The chemical problem at this site was how to grip a surface of mixed character. The target, a RusA family crossover junction endodeoxyribonuclease from Rothia (possibly just one domain of it), presented β-strands and a neighbouring loop where backbone groups, hydrophobic side chains and charges lay close together. A binder had to cover the greasy parts without leaving polar groups short of partners. The structures and binding effects described here all came from computation, and none was measured.

Target sequence: MQEVSFFVPGVPVPQGSKNAGVRNGRAFMYEANKKHKPWRKKIQDAAEQYRGAFAGETPVHIEETYVFERPPSVKPSKRPHMCVKPDLDKLERSTGDSVSAAKVWQDDSRVVSRFSQKLYEDETHLPLGAHITIREVTE

The starting binder, a 116-residue nanobody: QVQLQESGGGLVQAGGSLRLSCAASGNLAAYPQVGWYRQAPGKEREFVAGIFGGTTTFADSVKGRFTISRDNAKNTVYLQMNSLKPEDTAVYYCAAVRIRLAETYWGQGTQVTVSS

Modelled complex:
Amino acid sequence: MQEVSFFVPGVPVPQGSKNAGVRNGRAFMYEANKKHKPWRKKIQDAAEQYRGAFAGETPVHIEETYVFERPPSVKPSKRPHMCVKPDLDKLERSTGDSVSAAKVWQDDSRVVSRFSQKLYEDETHLPLGAHITIREVTE
Amino acid sequence: QVQLQESGGGLVQAGGSLRLSCAASGNLAAYPQVGWYRQAPGKEREFVAGIFGGTTTFADSVKGRFTISRDNAKNTVYLQMNSLKPEDTAVYYCAAVRIRLAETYWGQGTQVTVSS
Repeated sequence: MQEVSFFVPGVPVPQGSKNAGVRNGRAFMYEANKKHKPWRKKIQDAAEQYRGAFAGETPVHIEETYVFERPPSVKPSKRPHMCVKPDLDKLERSTGDSVSAAKVWQDDSRVVSRFSQKLYEDETHLPLGAHITIREVTE
Repeated sequence: QVQLQESGGGLVQAGGSLRLSCAASGNLAAYPQVGWYRQAPGKEREFVAGIFGGTTTFADSVKGRFTISRDNAKNTVYLQMNSLKPEDTAVYYCAAVRIRLAETYWGQGTQVTVSS
């Protein structure tokens, strides 16, 4: 059974929030400064170390844990769970597209099961970003 | 469940080096998320360094001075601390994370004291 894991630091961004250009304060996918990367590119770059890991018709399971900073105004006693945007399913789409672009699997159809969660960092002691595990499904 | 025991702490002069070990009971390979945290007197526990699957991550305050490794065959995680500063003085904790369950297993801690 093959399994790979990696971590992508940063603020996870949902699918569809970076497709519009921004200039003069509006969202813009192609910012003039090359130092800024879209979140999807960060996932793709981190996943490229596993290019070809799940070749052909290999069925896979993916686990995605997104860790966010808790704003100081959001108290753990009042709101222990991250019940705010971004939507988890849109984060899943962004990750799936990025892993496919990295050629870690042949295409998204190989994903036969998935587990995803959003956490504030104080719930788990994990660094901020996306913690991704992909493994071959064997029956 | 994994049980963790740190060792290798002690008193060291500023600029010195120290190597911490974290021995695990059970199968450490089942925990791709392992790391080191520290807590100085009067402060909250803070992240120091971690191995998260194929990625190694460091807090900015220790980047370039500390390295982390694991040896799954020996069920051990190591923290190599170089160029130690008095502000590195803390109790250092080993942790293993069951990320799917959002559960963290802590060691007992080992004291590191850096004298000026």

Residues are numbered sequentially along each chain, not by an antibody scheme. In the starting model, the binder's CDR2 lay along target Ser5 and Phe7, while CDR3 reached from Glu63 and Gln117 across to Leu126. Framework residues Tyr37 and Trp106 met target His125. Each round tested one mutation against the baseline, the best design up to that point.

## Round 1: G54P

With G54P in CDR2, predicted affinity fell. Binder Gly54 had shared a main-chain hydrogen bond with target Ser5, and the proline variant could not be placed reliably on the target. Proline has no amide hydrogen and permits few backbone angles, so it probably suited this close backbone pairing poorly. Glycine stayed.

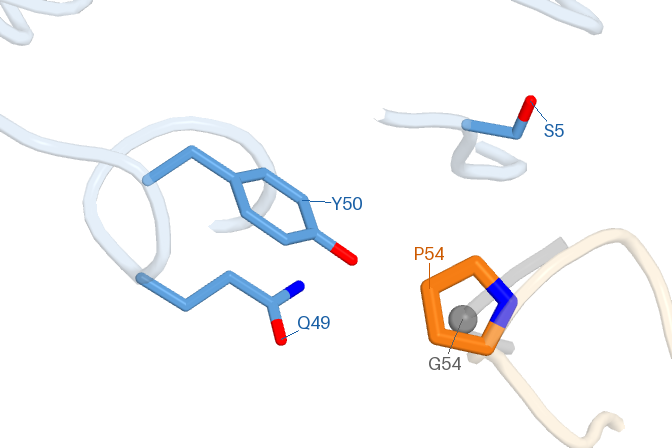
G54P near target Ser5, Gln49 and Tyr50, with the old side chain gray, the new one orange and target residues blue. In every panel, a dashed line is a polar contact in that particular model; the text goes by what most predictions agree on, which may be fewer bonds.

## Round 2: I99N

The CDR3 mutation I99N was predicted to destabilize the complex severely and was dropped. Binder Ile99 had rested against target Thr65, Leu126 and His131, with its backbone hydrogen-bonded to Gln117. Asparagine gave no trustworthy binding geometry. A likely cause was the swap of hydrocarbon for an amide, which is costly to pull out of water unless hydrogen-bond partners await it.

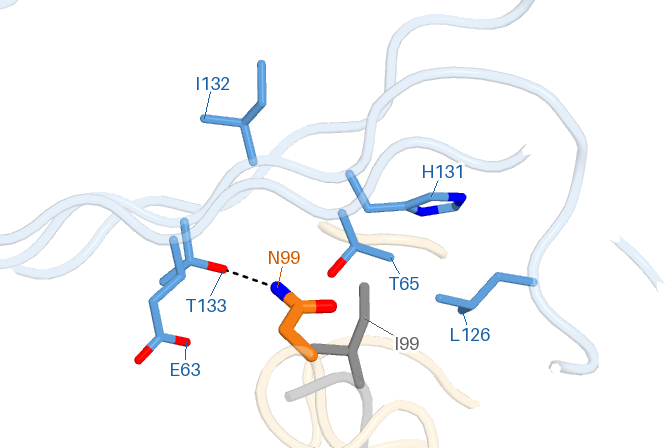
I99N with target Glu63, Thr65, Leu126, His131, Ile132 and Thr133.

## Round 3: F52G

Predicted affinity fell sharply with F52G. The ring of binder Phe52, in CDR2, had contacted target Phe7 and Pro127, both good partners for an aromatic face. Glycine removed the whole side chain, and the model no longer settled on a binding mode, which suggested that the ring helped seat CDR2. The baseline kept it.

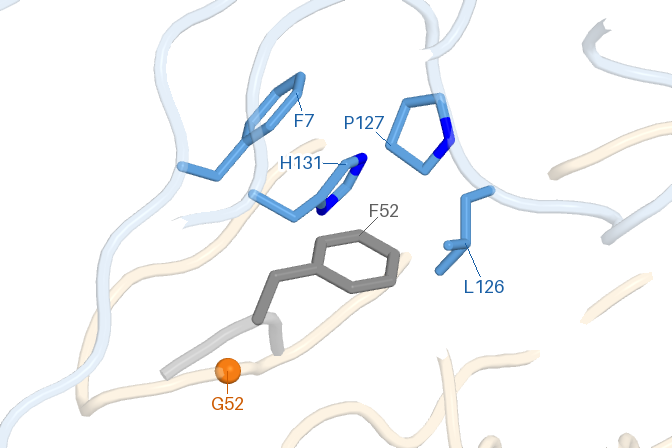
The F52G variant laid onto the earlier design's pose, with target Phe7, Leu126, Pro127 and His131.

## Round 4: T57R

T57R lowered predicted affinity and was not retained. Binder Thr57, also in CDR2, had leaned on target Phe7, whereas the arginine variant's placement was uncertain. A long, charged side chain may have been a poor substitute for a compact one beside that ring, though there were no dependable new contacts to confirm it.

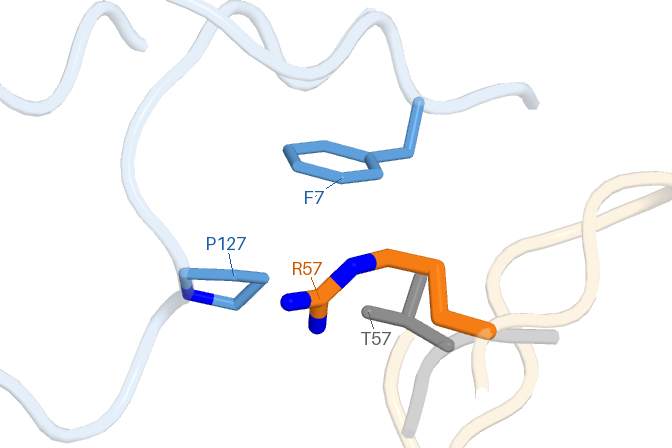
T57R beside target Phe7 and Pro127.

## Round 5: T55L

T55L was predicted to destabilize the complex too. Binder Thr55 had done two jobs in CDR2, hydrogen-bonding to the backbone of target Phe7 and nestling against that residue. With leucine, no convincing arrangement emerged. It offered more hydrocarbon but was bulkier and lacked a hydroxyl, and either difference could have disturbed the fit. Threonine remained.

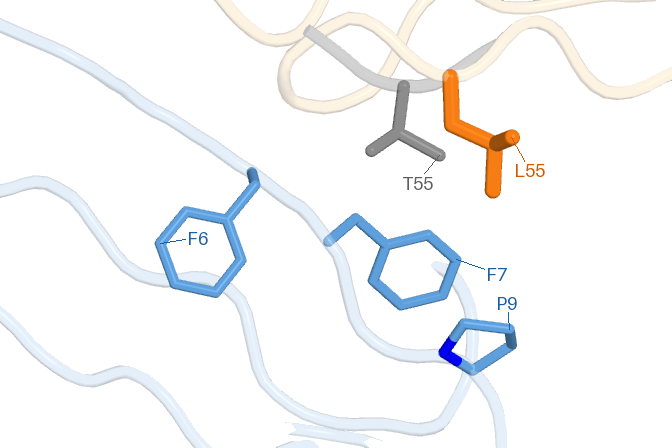
T55L alongside target Phe6, Phe7 and Pro9.

## Round 6: F52L

F52L brought a steep fall in predicted affinity and was discarded. The contacts that binder Phe52 made with target Phe7 and Pro127 gave way to an unresolved binding mode. Since leucine is hydrophobic as well, greasiness alone seemed insufficient, and the ring's flat shape or reach probably mattered.

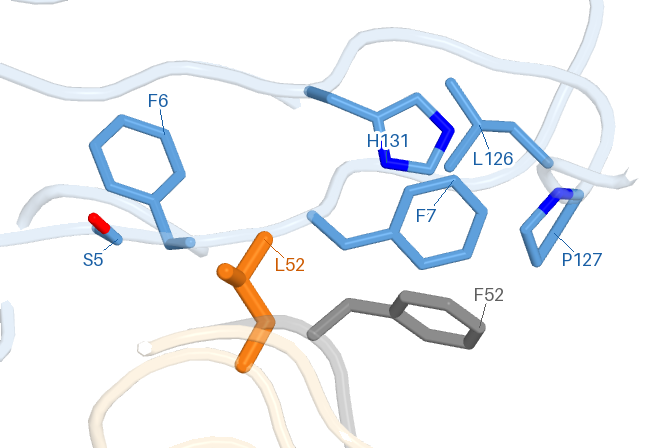
F52L among target Ser5, Phe6, Phe7, Leu126, Pro127 and His131.

## Round 7: P32K

Predicted affinity rose with P32K, which entered the baseline. Binder Pro32, in CDR1, had made no consistent contact with the target, but lysine reached Thr133. Other binder residues adjusted: Gln33 now touched target Leu126, and Phe52 picked up Ser5 and Phe6 while letting go of Pro127. The benefit could have come from the lysine itself, from freeing the loop of proline's rigidity, or from both.

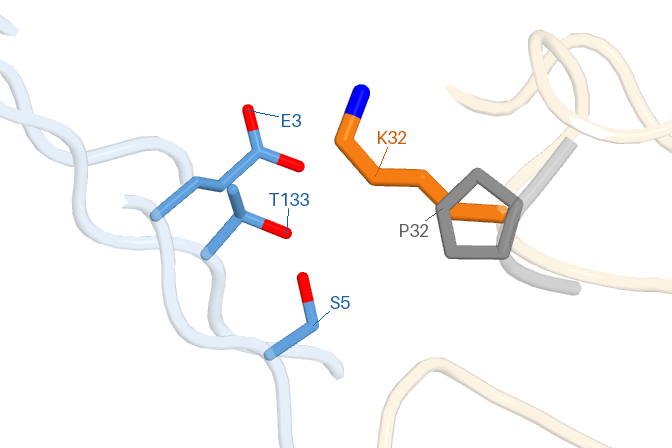
P32K with target Glu3, Ser5 and Thr133.

## Round 8: T104Q

In CDR3, T104Q was predicted to destabilize the complex. Binder Thr104 had hydrogen-bonded to the backbone of target Thr124. Glutamine bonded to the backbone of Glu123 instead and lay against Thr124 and His125, so the added contacts did not explain the loss. Perhaps holding a long, flexible side chain in place cost more than it returned. Threonine was kept.

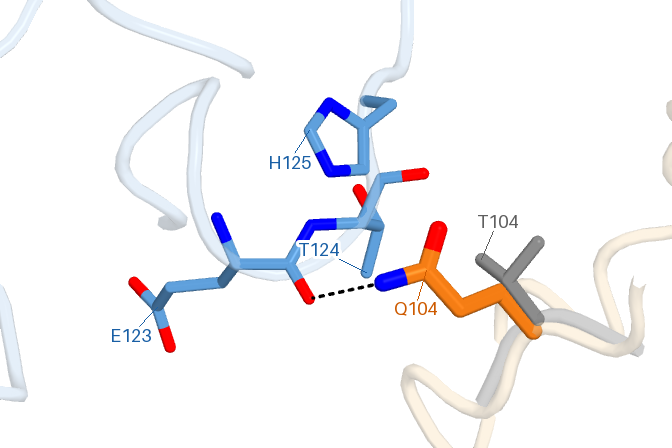
T104Q next to target Glu123, Thr124 and His125.

## Round 9: F52I

With F52I, predicted affinity dropped a long way. In the current baseline, binder Phe52 was surrounded by target Ser5, Phe6, Phe7, His131 and Ile132. Isoleucine left the binder's position in doubt, as leucine had, again suggesting that a branched aliphatic group could not imitate the ring. The mutation was set aside.

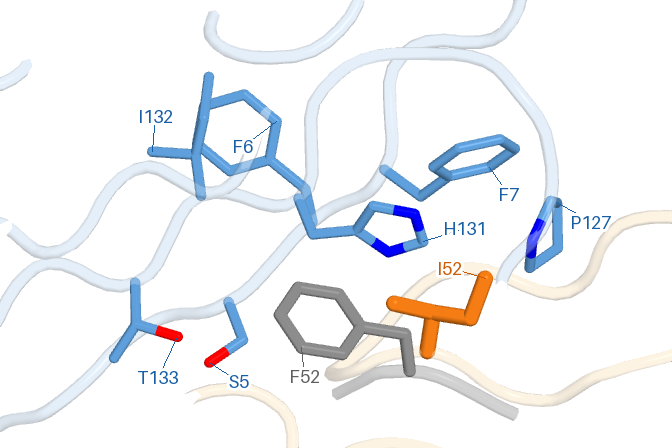
F52I with target Ser5, Phe6, Phe7, Pro127, His131, Ile132 and Thr133.

## Round 10: F52S

F52S also reduced predicted affinity, though less drastically, and was not adopted. Of the ring's contacts, serine kept the one with target Phe7 and formed a hydrogen bond to His131, while binder Lys32 lost touch with target Thr133. That polar bond may have partly made up for the missing ring, which would explain why serine fared better than glycine, leucine or isoleucine had against their baselines.

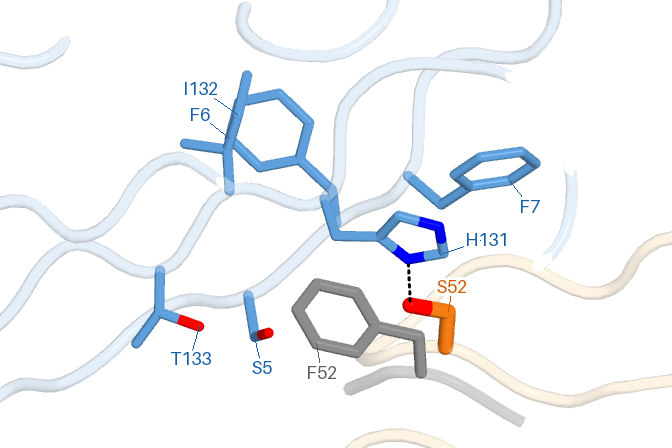
F52S with target Ser5, Phe6, Phe7, His131, Ile132 and Thr133.

## Round 11: T55W

A large destabilization was predicted for T55W, so it was dropped. Binder Thr55 had held target Phe7 through a backbone hydrogen bond and close contact. Tryptophan gave up both, bonding instead to Tyr50 and the Ser5 backbone and touching Phe6 and Gln49. Taken with the leucine result, this suggested that the position needed threonine's compact fit at Phe7, for which new contacts elsewhere were no replacement.

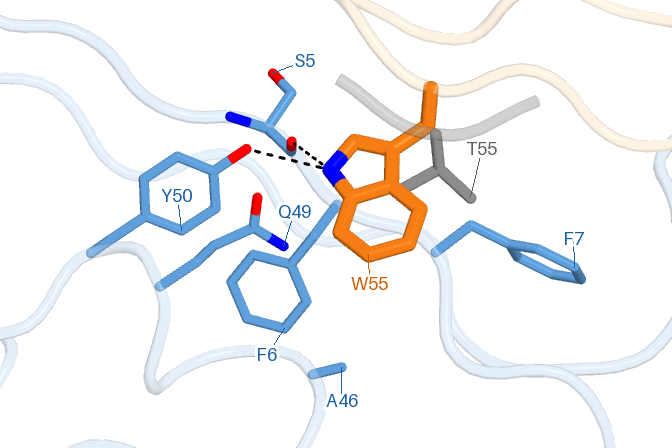
T55W with target Ser5, Phe6, Phe7, Ala46, Gln49 and Tyr50.

## Round 12: Q33F

Predicted affinity rose strongly with Q33F, and it joined P32K in the baseline. Binder Gln33, in CDR1, had touched only target Leu126, while phenylalanine covered both Leu126 and Pro127. Those nonpolar loop side chains offer an amide nothing to bond with, so a ring probably shielded them from water more profitably. It also took up the proline that binder Phe52 had left in round 7.

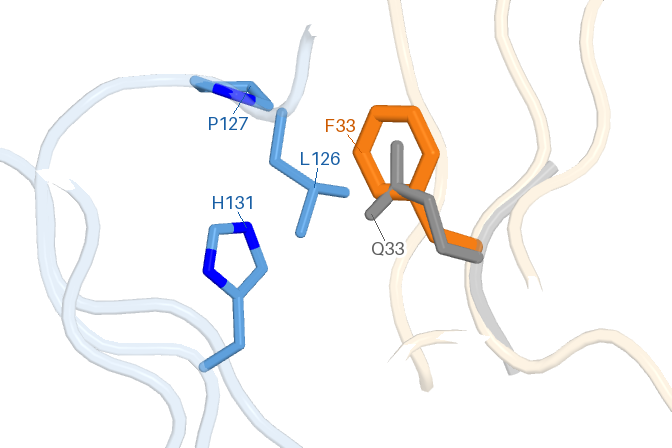
Q33F near target Leu126, Pro127 and His131.

## Round 13: I99L

I99L was predicted to stabilize the complex and was carried forward. Leucine preserved the binder's backbone hydrogen bond to target Gln117 and the contact with His131, but no longer touched Thr65 or Leu126. Next door, binder Arg100 gained a hydrogen bond to target His61. Unlike asparagine, leucine kept the position hydrophobic, and moving the branch point away from the backbone may have let CDR3 sit more comfortably.

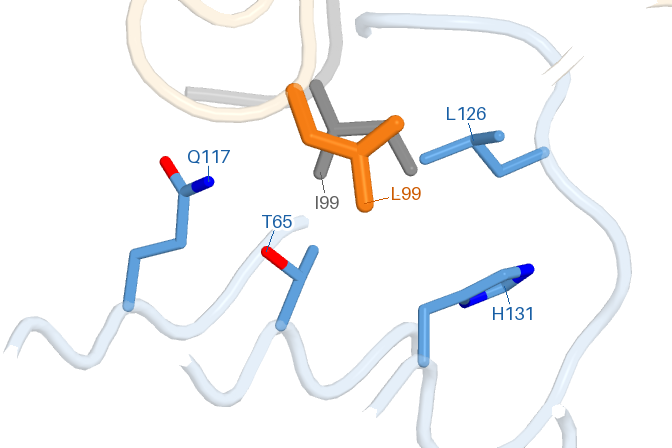
I99L with target Thr65, Gln117, Leu126 and His131.

## Round 14: G53W

G53W sent predicted affinity sharply down and was not kept. Binder Gly53, in CDR2, had only grazed target Ser5, and with tryptophan the binder found no credible placement. Wedged between Phe52 and the backbone-paired Gly54, this position probably had little room for a side chain, or needed a conformation that favors glycine.

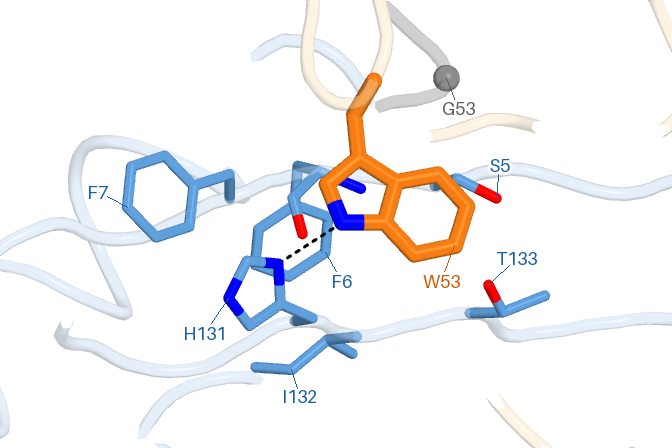
G53W with target Ser5, Phe6, Phe7, His131, Ile132 and Thr133.

## Round 15: G53N

G53N was likewise predicted to destabilize the complex greatly. Where binder Gly53 had hardly reached target Ser5, asparagine pressed against it and formed a hydrogen bond. However, binder Gly54 lost its main-chain bond to Ser5, and Thr55 lost both its bond and its contact with target Phe7. One local gain apparently came at the price of displacing CDR2 from the strand, so glycine stayed.

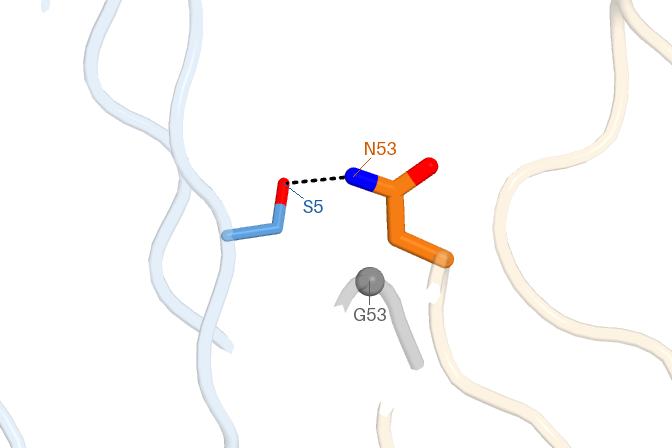
G53N beside target Ser5.

## The resulting design

The best design was P32K+Q33F+I99L, with a confidently modelled interface and a predicted affinity far above that of the start. In that model, binder Lys32 formed a salt bridge with target Glu3.

Final sequence: QVQLQESGGGLVQAGGSLRLSCAASGNLAAYKFVGWYRQAPGKEREFVAGIFGGTTTFADSVKGRFTISRDNAKNTVYLQMNSLKPEDTAVYYCAAVRLRLAETYWGQGTQVTVSS

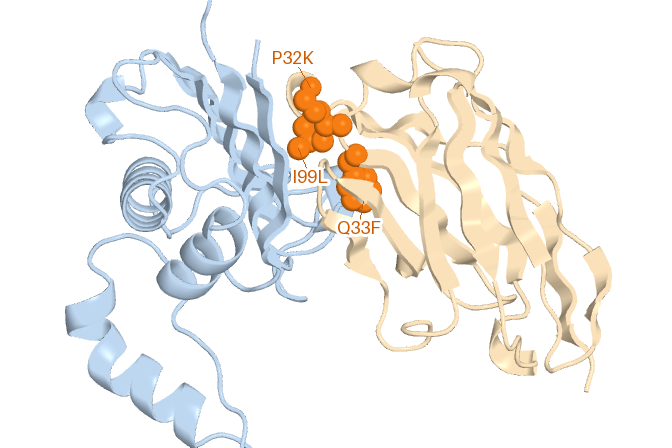
The whole final complex, with the target pale blue, the binder pale orange and the side chains that differ from the start as orange spheres.

## What this target wants

Along the target strand from Ser5 to Phe7, the predictions favored a closely fitted CDR2: an aromatic ring at binder position 52, glycines at 53 and 54, and compact threonines at 55 and 57. In CDR1, they favored phenylalanine at 33 over target Leu126 and Pro127, and lysine rather than proline at 32, within reach of Glu3.

In CDR3, the models preferred a hydrophobic residue at 99, with leucine the best tried, and short threonine at 104 bonding to the target's Thr124 backbone. Binder Arg100 paired with target Glu63 and His61 despite the like charge of Arg135 nearby, and binder Tyr37 and Trp106 held target His125, but those three binder positions were never varied.

The predictions argued against removing the ring at 52, adding bulk or rigidity to the rest of that CDR2 stretch, putting a polar amide at 99, or lengthening 104. Extra contacts were a poor guide to predicted affinity whenever they displaced existing hydrogen bonds to the target's backbone.